An arginine sits near the end of a helix, followed directly by two glutamates, so that one positive charge stands beside two negative ones. This patch belongs to our target, the bacterial small ribosomal subunit protein uS8, and the binder facing it is a nanobody.

Target sequence: MNDRISDLLARLQNGIIARKETINVPVTKGNKGVLDILKREEMINGYENDPEDVTMFRVTYMYTDGEPEVSKFVRISKPGLRKYVTAKDIKPVMNGRGISIISTSQGLMSGAVAKSKKLGGELICEIW

Starting nanobody: EVQLVESGGGVVQPGRSLRLSCAASGFTFSDAVMHWVRQAPGKGLEWIGNITPSSRTRYNPSLKSLVTISRDDSTNTLYLQMNSLRAEDTAIYYCARGNDDAPPGTMDFAYWGKGTLVTVSS

The predicted pose of the binder on its target:
């Protein structure tokens, strides 16, 4: 799949549906950027290079009282239909319980961080 | 040098509201998970809650209805709004920066402020 972010989101979604503790995702710059945001948002417990496969990250989900911190990973902008937002038009996801991820001139960041920096960009995904 | 400076403490009457501030410097505030913690006289530390870079908040269940945490990344300031204050809310209130290397949900914080005293008294 040439849409590496869609592959990441599908893998993350499937792991939550299956109630897994960990999953593997490919090591890519884009995937690392998304995972760093998820870690800073305490939406995952963390990630590391998989000791058994150097081409993969091992991602550890976060469950609180048996419930996953994240239940949904939705791709918004796609190669066939790009979606852009200005900083002004960035909206809360799930009344602030979730996040959006924006590709800005300064890299990937959450919508809230992008808005605070007055940066718009491509609306990559929404995660809640 | 990381600095966290709390302000807004003082003597307040029961039932009143109070907003505490924490001015942060020496690190990238917009990337940090920030925490509020308090310590009542003669008691241990009590975690109040935290706020993520996207302004997602978590609260101690026992305090959830009484407090609101917010942040202003343009001024590098963390806030704690406290409502309907009671005598048992008398404490030193600290802000703290989360530890990137610690498991989430621990009080293993990288840096702490000096605290600001709130006294709730008639």
């Amino acid at each position: 799949m040439n849409d590496r972010i869609s592959d990441l989101l599908a893998r993350l979604q499937n792991g939550i549906i299956a109630r897994k503790e960990t999953i593997n995702v490919p090591v890519t710059k884009g995937n690392k950027g998304v995972l760093d945001i998820l870690k800073r948002e305490e939406m995952i417990n963390g990630y590391e290079n998989d000791p058994e496969d150097v081409t993969m990250f091992r991602v550890t989900y976060m469950y609180t009282d048996g419930e996953p911190e994240v239940s949904k990973f939705v791709r918004i902008s796609k190669p066939g239909l790009r979606k852009y937002v200005t900083a002004k038009d960035i909206k809360p996801v799930m009344n602030g319980r979730g996040i959006s991820i924006i590709s800005t001139s300064q890299g990937l960041m959450s919508g809230a961080v992008a808005k605070s920096k007055k940066l718009g960009g491509e609306l990559i995904c929404e995660i809640w | 040098e990381v600095q966290l400076v709390e302000s807004g403490g003082g003597v307040v009457q029961p039932g009143r509201s109070l907003r505490l501030s924490c001015a942060a410097s020496g690190f990238t505030f917009s990337d940090a998970v920030m925490h509020w913690v308090r310590q009542a006289p003669g008691k241990g530390l009590e975690w109040i809650g935290n706020i993520t870079p996207s302004s997602r908040t978590r609260y101690n269940p026992s305090l959830k209805s009484l407090v609101t945490i917010s942040r202003d990344d343009s001024t590098n300031t963390l806030y704690l709004q406290m409502n309907s204050l009671r005598a048992e809310d008398t404490a030193i209130y600290y802000c703290a920066r989360g530890n990137d290397d610690a498991p989430p949900g621990t009080m293993d914080f990288a840096y702490w402020g000096k605290g600001t005293l709130v006294t709730v008294s008639s």

Every structure here is predicted, and every outcome is a computed rating of the interface rather than a measurement. Numbering runs sequentially along each chain, without an antibody scheme.

The three target residues are Arg40, Glu41 and Glu42. At the start, the binder's CDR1 loop meets Arg40 and Glu42, CDR2 gathers around Glu41, and CDR3 rests on target Met62. Each trial alters the parent sequence, meaning the best design so far, and is compared with it.

What happens if binder Asp31, which forms a salt bridge with target Arg40, grows by one carbon through Asp31Glu? The design ranks better and becomes the parent sequence. Glu31 keeps the bridge, adds a backbone hydrogen bond to Arg40 and forms a second bridge with target Lys117. In this setting, the extra reach probably lets one acid serve two positive neighbours.

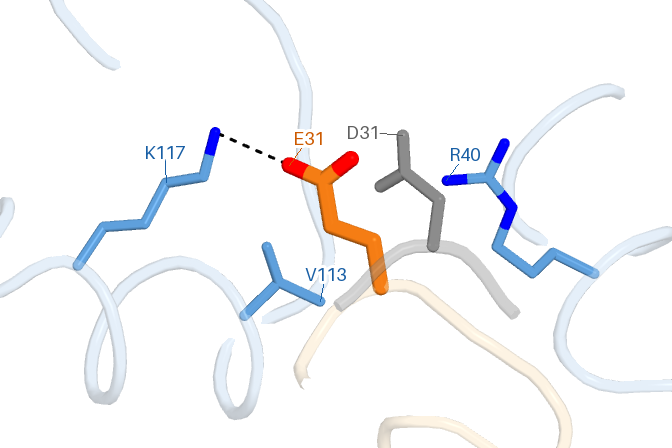
Asp31Glu near target Arg40, Val113 and Lys117, with the old side chain gray, the new one orange and target residues blue. These views use one predicted model apiece and draw its polar contacts as dashes; some don't hold up in repeat predictions, and the text doesn't count them.

How do Ser54Asn, Arg56Tyr, Ala102Gly and Pro104Arg fare together? On the target, Ser54 hydrogen-bonds to Glu41, Arg56 bonds to the backbones of Glu41 and Arg97 and pairs with Glu69, Ala102 grazes Lys39, and Pro104 rests on Asn45 and Met62. The variant ranks far worse. The binder shifts, with Asn54 and Tyr56 lying against the target's Gly96 loop and Arg104 finding no lasting partner. Binder positions 52, 54 and 56 all lose their bonds to Glu41, a plausible cause, though no single substitution can be blamed.

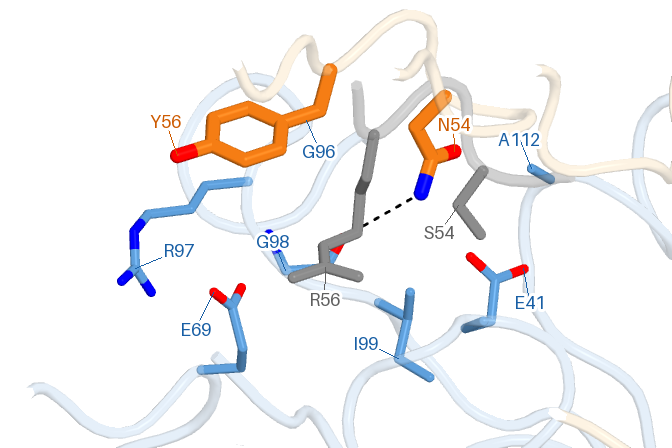
Arg56Tyr and Ser54Asn with target Glu41, Glu69 and Gly96 through Ile99.

What about Gly98Arg, at a binder position with no regular target contact? This ranks worse. Arg98 gains a salt bridge with target Glu42, but binder Val33 leaves target Arg40, and binder Asp100 lets go of target Lys39 and Arg40. Among these neighbours, making room for arginine seems to cost more than it returns.

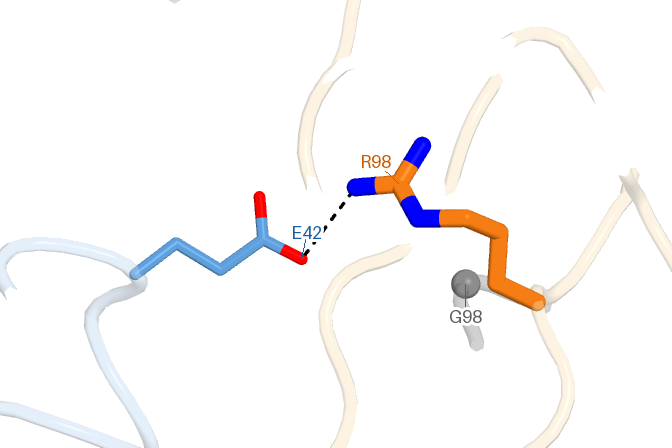
Gly98Arg beside target Glu42, with the old binder laid onto the new pose.

Where do Glu31Tyr, Asn50Lys, Pro53Asn and Arg58His take us? Glu31 pairs with target Arg40 and Lys117, Asn50 hydrogen-bonds to Glu42, Pro53 leans on Arg40, and Arg58 pairs with target Glu42 and Glu69. The result ranks far worse, and the binder cannot be placed reliably. There are no new contacts to interpret, but removing two salt-bridging side chains at once may be responsible.

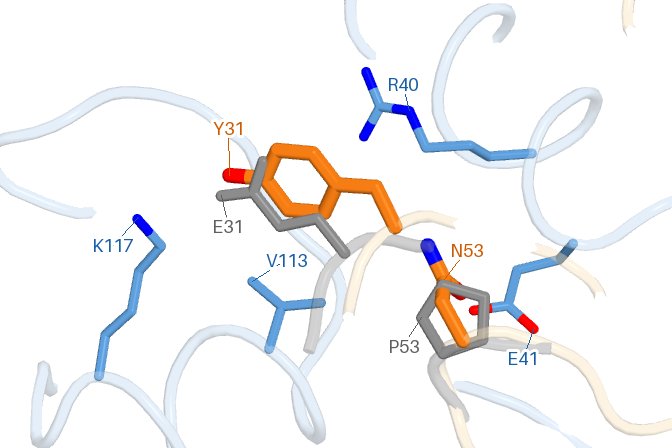
Glu31Tyr and Pro53Asn with target Arg40, Glu41, Val113 and Lys117.

What if Gly98Arg returns alongside Ser30Gly, Val33Ser and Met107Gln? Ser30 hydrogen-bonds to target Ser116 and Val33 touches Arg40, while binder Gly98 and Met107 have no settled partner. This combination ranks better, and all four substitutions are carried forward. Ser33 bonds to the Arg40 backbone and lies against Glu42, which also receives a salt bridge from Arg98 and a hydrogen bond from binder His35. Gly30 and Gln107 make little or no contact, and the bridge to Lys117 goes. Perhaps a small polar residue at 33 helps accommodate the arginine, but the trial cannot divide the credit.

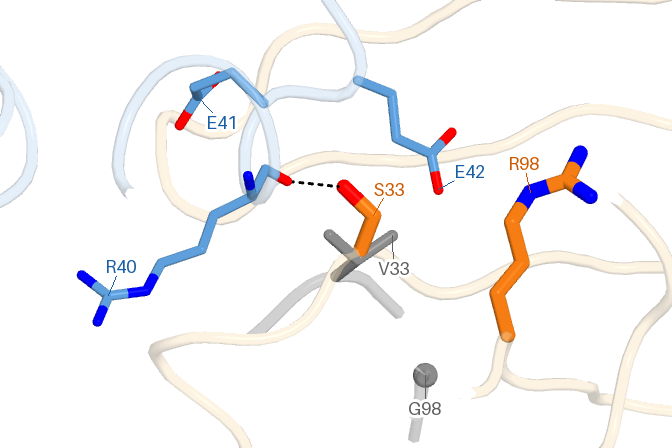
Val33Ser and Gly98Arg with target Arg40, Glu41 and Glu42.

Binder Thr52 both touches and hydrogen-bonds to target Glu41, so what does Thr52Tyr do? It ranks worse. Tyrosine spreads over both glutamates and bonds to Glu42 instead, the binder moves, and Ser33 loses its contacts with Arg40 and Glu42. The ring is probably too large for the space threonine fills.

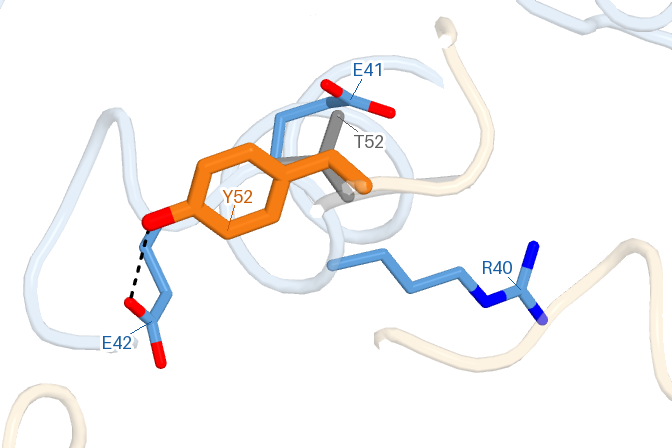
Thr52Tyr beside target Arg40, Glu41 and Glu42.

What comes of pairing Glu31Asp with Asp100Pro? Glu31 lies against target Arg40 and forms a salt bridge with it, while Asp100 makes a backbone hydrogen bond to target Lys39. The pair ranks better, giving a new parent sequence. Asp31 touches Arg40 without the bridge, Pro100 keeps the backbone bond, and binder Thr106 gains one to target Asn45. Since aspartate at 31 ranks below glutamate in the first trial, a proline that steadies CDR3 is a tempting explanation, although it is never tested alone.

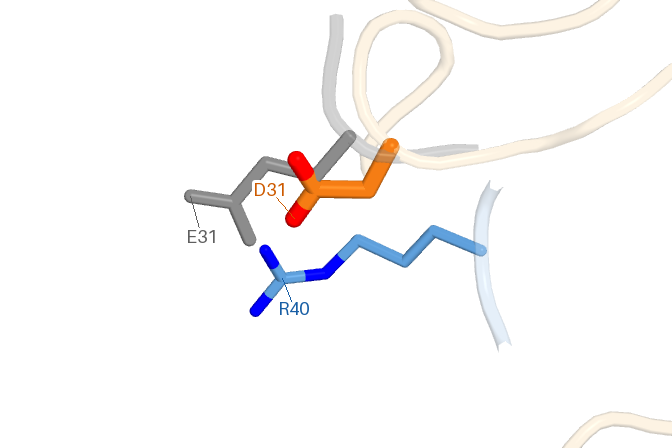
Glu31Asp next to target Arg40.

How does the site receive Pro53Leu, Arg56Phe, Arg58Tyr and Gly105Tyr? On the target, Pro53 covers Arg40 and Glu41, Arg56 pairs with Glu41 and bonds to the Arg97 backbone, Arg58 pairs with Glu69, and Gly105 makes a backbone bond to Asn45. The design ranks far worse, with no dependable placement. A likely contributor is that neutral rings cannot replace the arginines' charge opposite two glutamates.

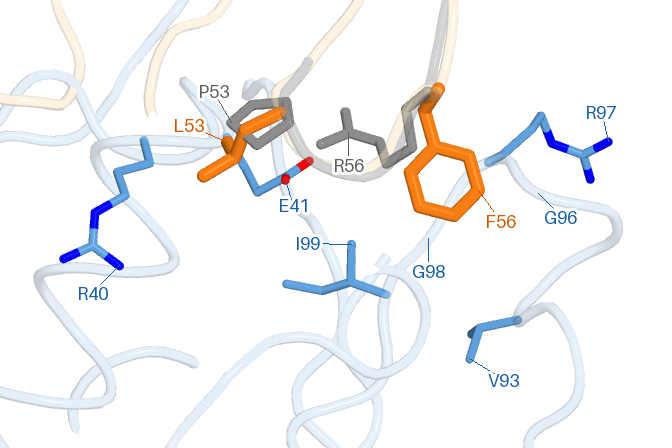
Arg56Phe and Pro53Leu, laid onto the earlier design's pose, near target Arg40, Glu41 and Arg97.

Now take just Pro53Glu and Arg58Asn, replacing the proline on target Arg40 and Glu41 and the arginine paired with Glu69: which way does it go? It ranks worse. Glu53 forms a salt bridge with Arg40 and touches target Val113, but also sits close to the negative Glu41, while Asn58 hardly reaches Glu69. Repulsion, the lost bridge or both may outweigh the new pairing.

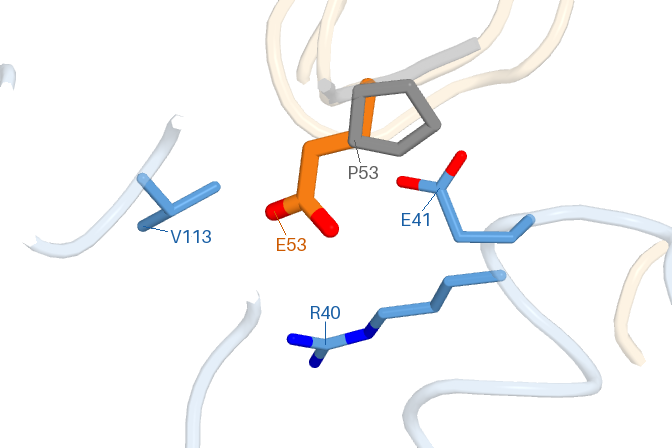
Pro53Glu among target Arg40, Glu41 and Val113.

What should we expect from Ser33Ile, Ser54Phe, Arg56Lys and Pro103Gly? Ser33 bonds to the target's Arg40 backbone, Ser54 and Arg56 both hold Glu41, and Pro103 brushes Asn45. This set ranks far worse, and the prediction settles on no trustworthy arrangement. Chemistry suggests why: two hydroxyls give way to bulky nonpolar groups, and lysine keeps arginine's charge without its broad array of hydrogen-bond donors.

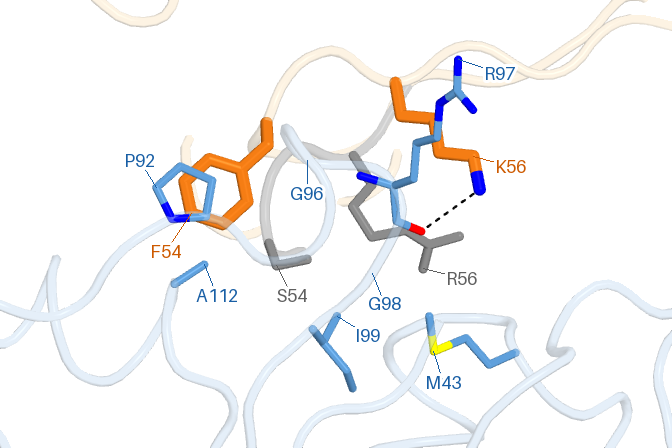
Arg56Lys and Ser54Phe near target Met43, Gly96 through Ile99, and Ala112.

And from Ser33Thr, Asn50Val, Arg98Leu and Pro103Gly? Around target Glu42, Ser33 nestles close, Asn50 makes glancing contact and Arg98 supplies a salt bridge, while Pro103 skims Asn45. The ranking is far worse. Thr33 preserves serine's bond to the Arg40 backbone and Val50 touches Glu42, but Leu98 and Gly103 find no stable partner, and binder His35 loses its bond. Glu42 may be left covered without enough polar partners for its charge.

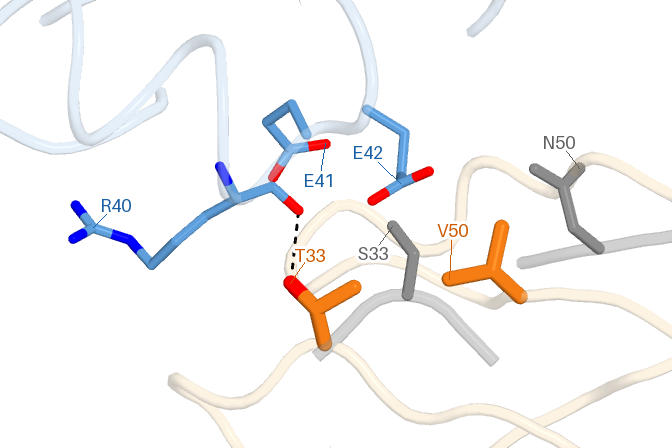
Ser33Thr and Asn50Val with target Arg40, Glu41 and Glu42.

What is the effect of Asp31Phe, Pro53Leu, Ser54Asp and Gly105Thr? Asp31 and Pro53 rest on target Arg40, Ser54 hydrogen-bonds to Glu41, and Gly105 has its backbone bond to Asn45. Together they rank far worse. Leu53 packs much as proline does, but Phe31 only grazes Arg40, Thr105 loses the Asn45 bond, and Asp54 puts a negative charge beside Glu41. That repulsion is a reasonable suspect, particularly as binder Thr52 also loses its bond to Glu41.

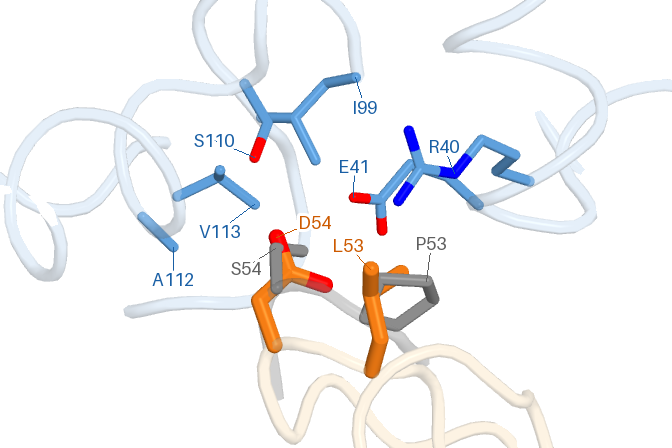
Ser54Asp and Pro53Leu near target Arg40, Glu41, Ser110 and Ala112.

What follows from Pro53Met, Pro104Lys, Gly105Thr and Thr106Asn? Pro53 contacts target Arg40 and Glu41, Pro104 lies along the target strand at Gly46, Tyr47 and Glu48, and Gly105 and Thr106 make backbone bonds to Asn45. The variant ranks far worse. Met53 keeps only Arg40, Lys104 keeps Tyr47 and Glu48, and Asn106 bonds to the Asn45 backbone, but Thr105 scarcely meets that residue. Proline and glycine may give CDR3 a shape that their replacements fit poorly.

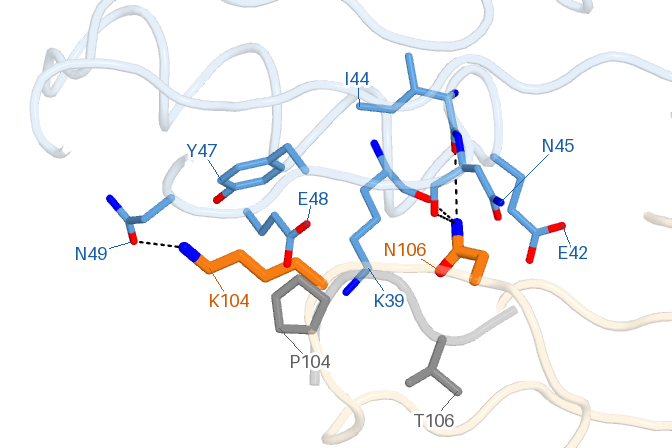
Pro104Lys and Thr106Asn near target Asn45, Tyr47 and Glu48, with the old binder laid onto the new pose.

What if Asp31Glu and Ser33Val bring back two earlier residues? Asp31 currently touches target Arg40, and Ser33 bonds to its backbone while lying against Glu42. The design ranks far worse. Glu31 regains its salt bridge with Arg40 and Val33 still touches Glu42, but valine has no hydroxyl for the backbone bond. Binder His35 and Pro100 lose their hydrogen bonds too. Because Asp31Glu alone helps in the starting design, suspicion falls mainly on valine.

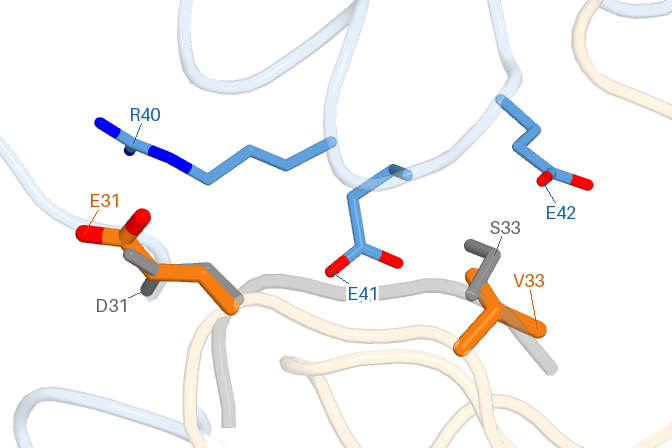
Ser33Val and Asp31Glu with target Arg40, Glu41 and Glu42.

How do Asp31Phe and Ser33Leu compare, replacing those same contacts with target Arg40 and Glu42? They also rank far worse. Phe31 lies on Arg40 and Leu33 on Glu42, yet the hydrogen bonds from binder positions 33, 35 and 100 vanish again. Seeing the same losses with different residues at 31 strengthens the case for Ser33 without isolating it.

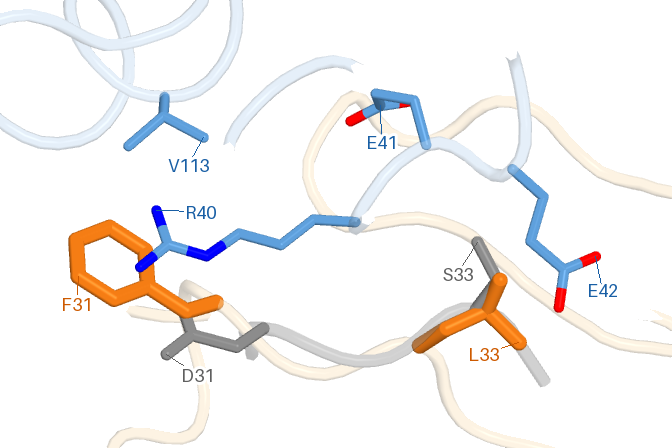
Ser33Leu and Asp31Phe with target Arg40, Glu41, Glu42 and Val113.

The best design is therefore the one from the seventh trial, which ranks far better than the start and has a confidently predicted interface. It carries Ser30Gly, Val33Ser, Gly98Arg, Asp100Pro and Met107Gln, with position 31 back at aspartate.

Final sequence: EVQLVESGGGVVQPGRSLRLSCAASGFTFGDASMHWVRQAPGKGLEWIGNITPSSRTRYNPSLKSLVTISRDDSTNTLYLQMNSLRAEDTAIYYCARRNPDAPPGTQDFAYWGKGTLVTVSS

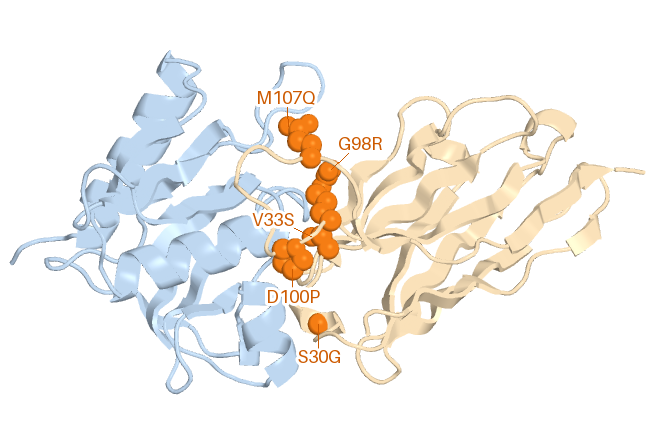
The final complex, with the target pale blue, the binder pale orange and side chains that differ from the start as orange spheres.

So what does this target want from a binder? The predictions favor polar partners for its glutamates: Thr52, Ser54 and Arg56 around target Glu41, His35 and Arg98 at target Glu42, and Arg58 opposite target Glu69. They favor a small hydrogen-bonding serine at binder position 33 against the Arg40 backbone, and Arg98 appears in better-ranked designs only in its company. Binder Asp31 and Pro53 cover Arg40, while Pro100, Pro104, Gly105 and Thr106 fit CDR3 against target Lys39 and the strand beginning at Asn45.

The predictions disfavor bulk at binder position 52 and, judging from combined substitutions, nonpolar residues at 33, acids at 53 or 54 beside Glu41, and replacement of the interface arginines or Gly105. An added salt bridge is not enough by itself, since several variants gain one and still rank worse as nearby hydrogen bonds disappear.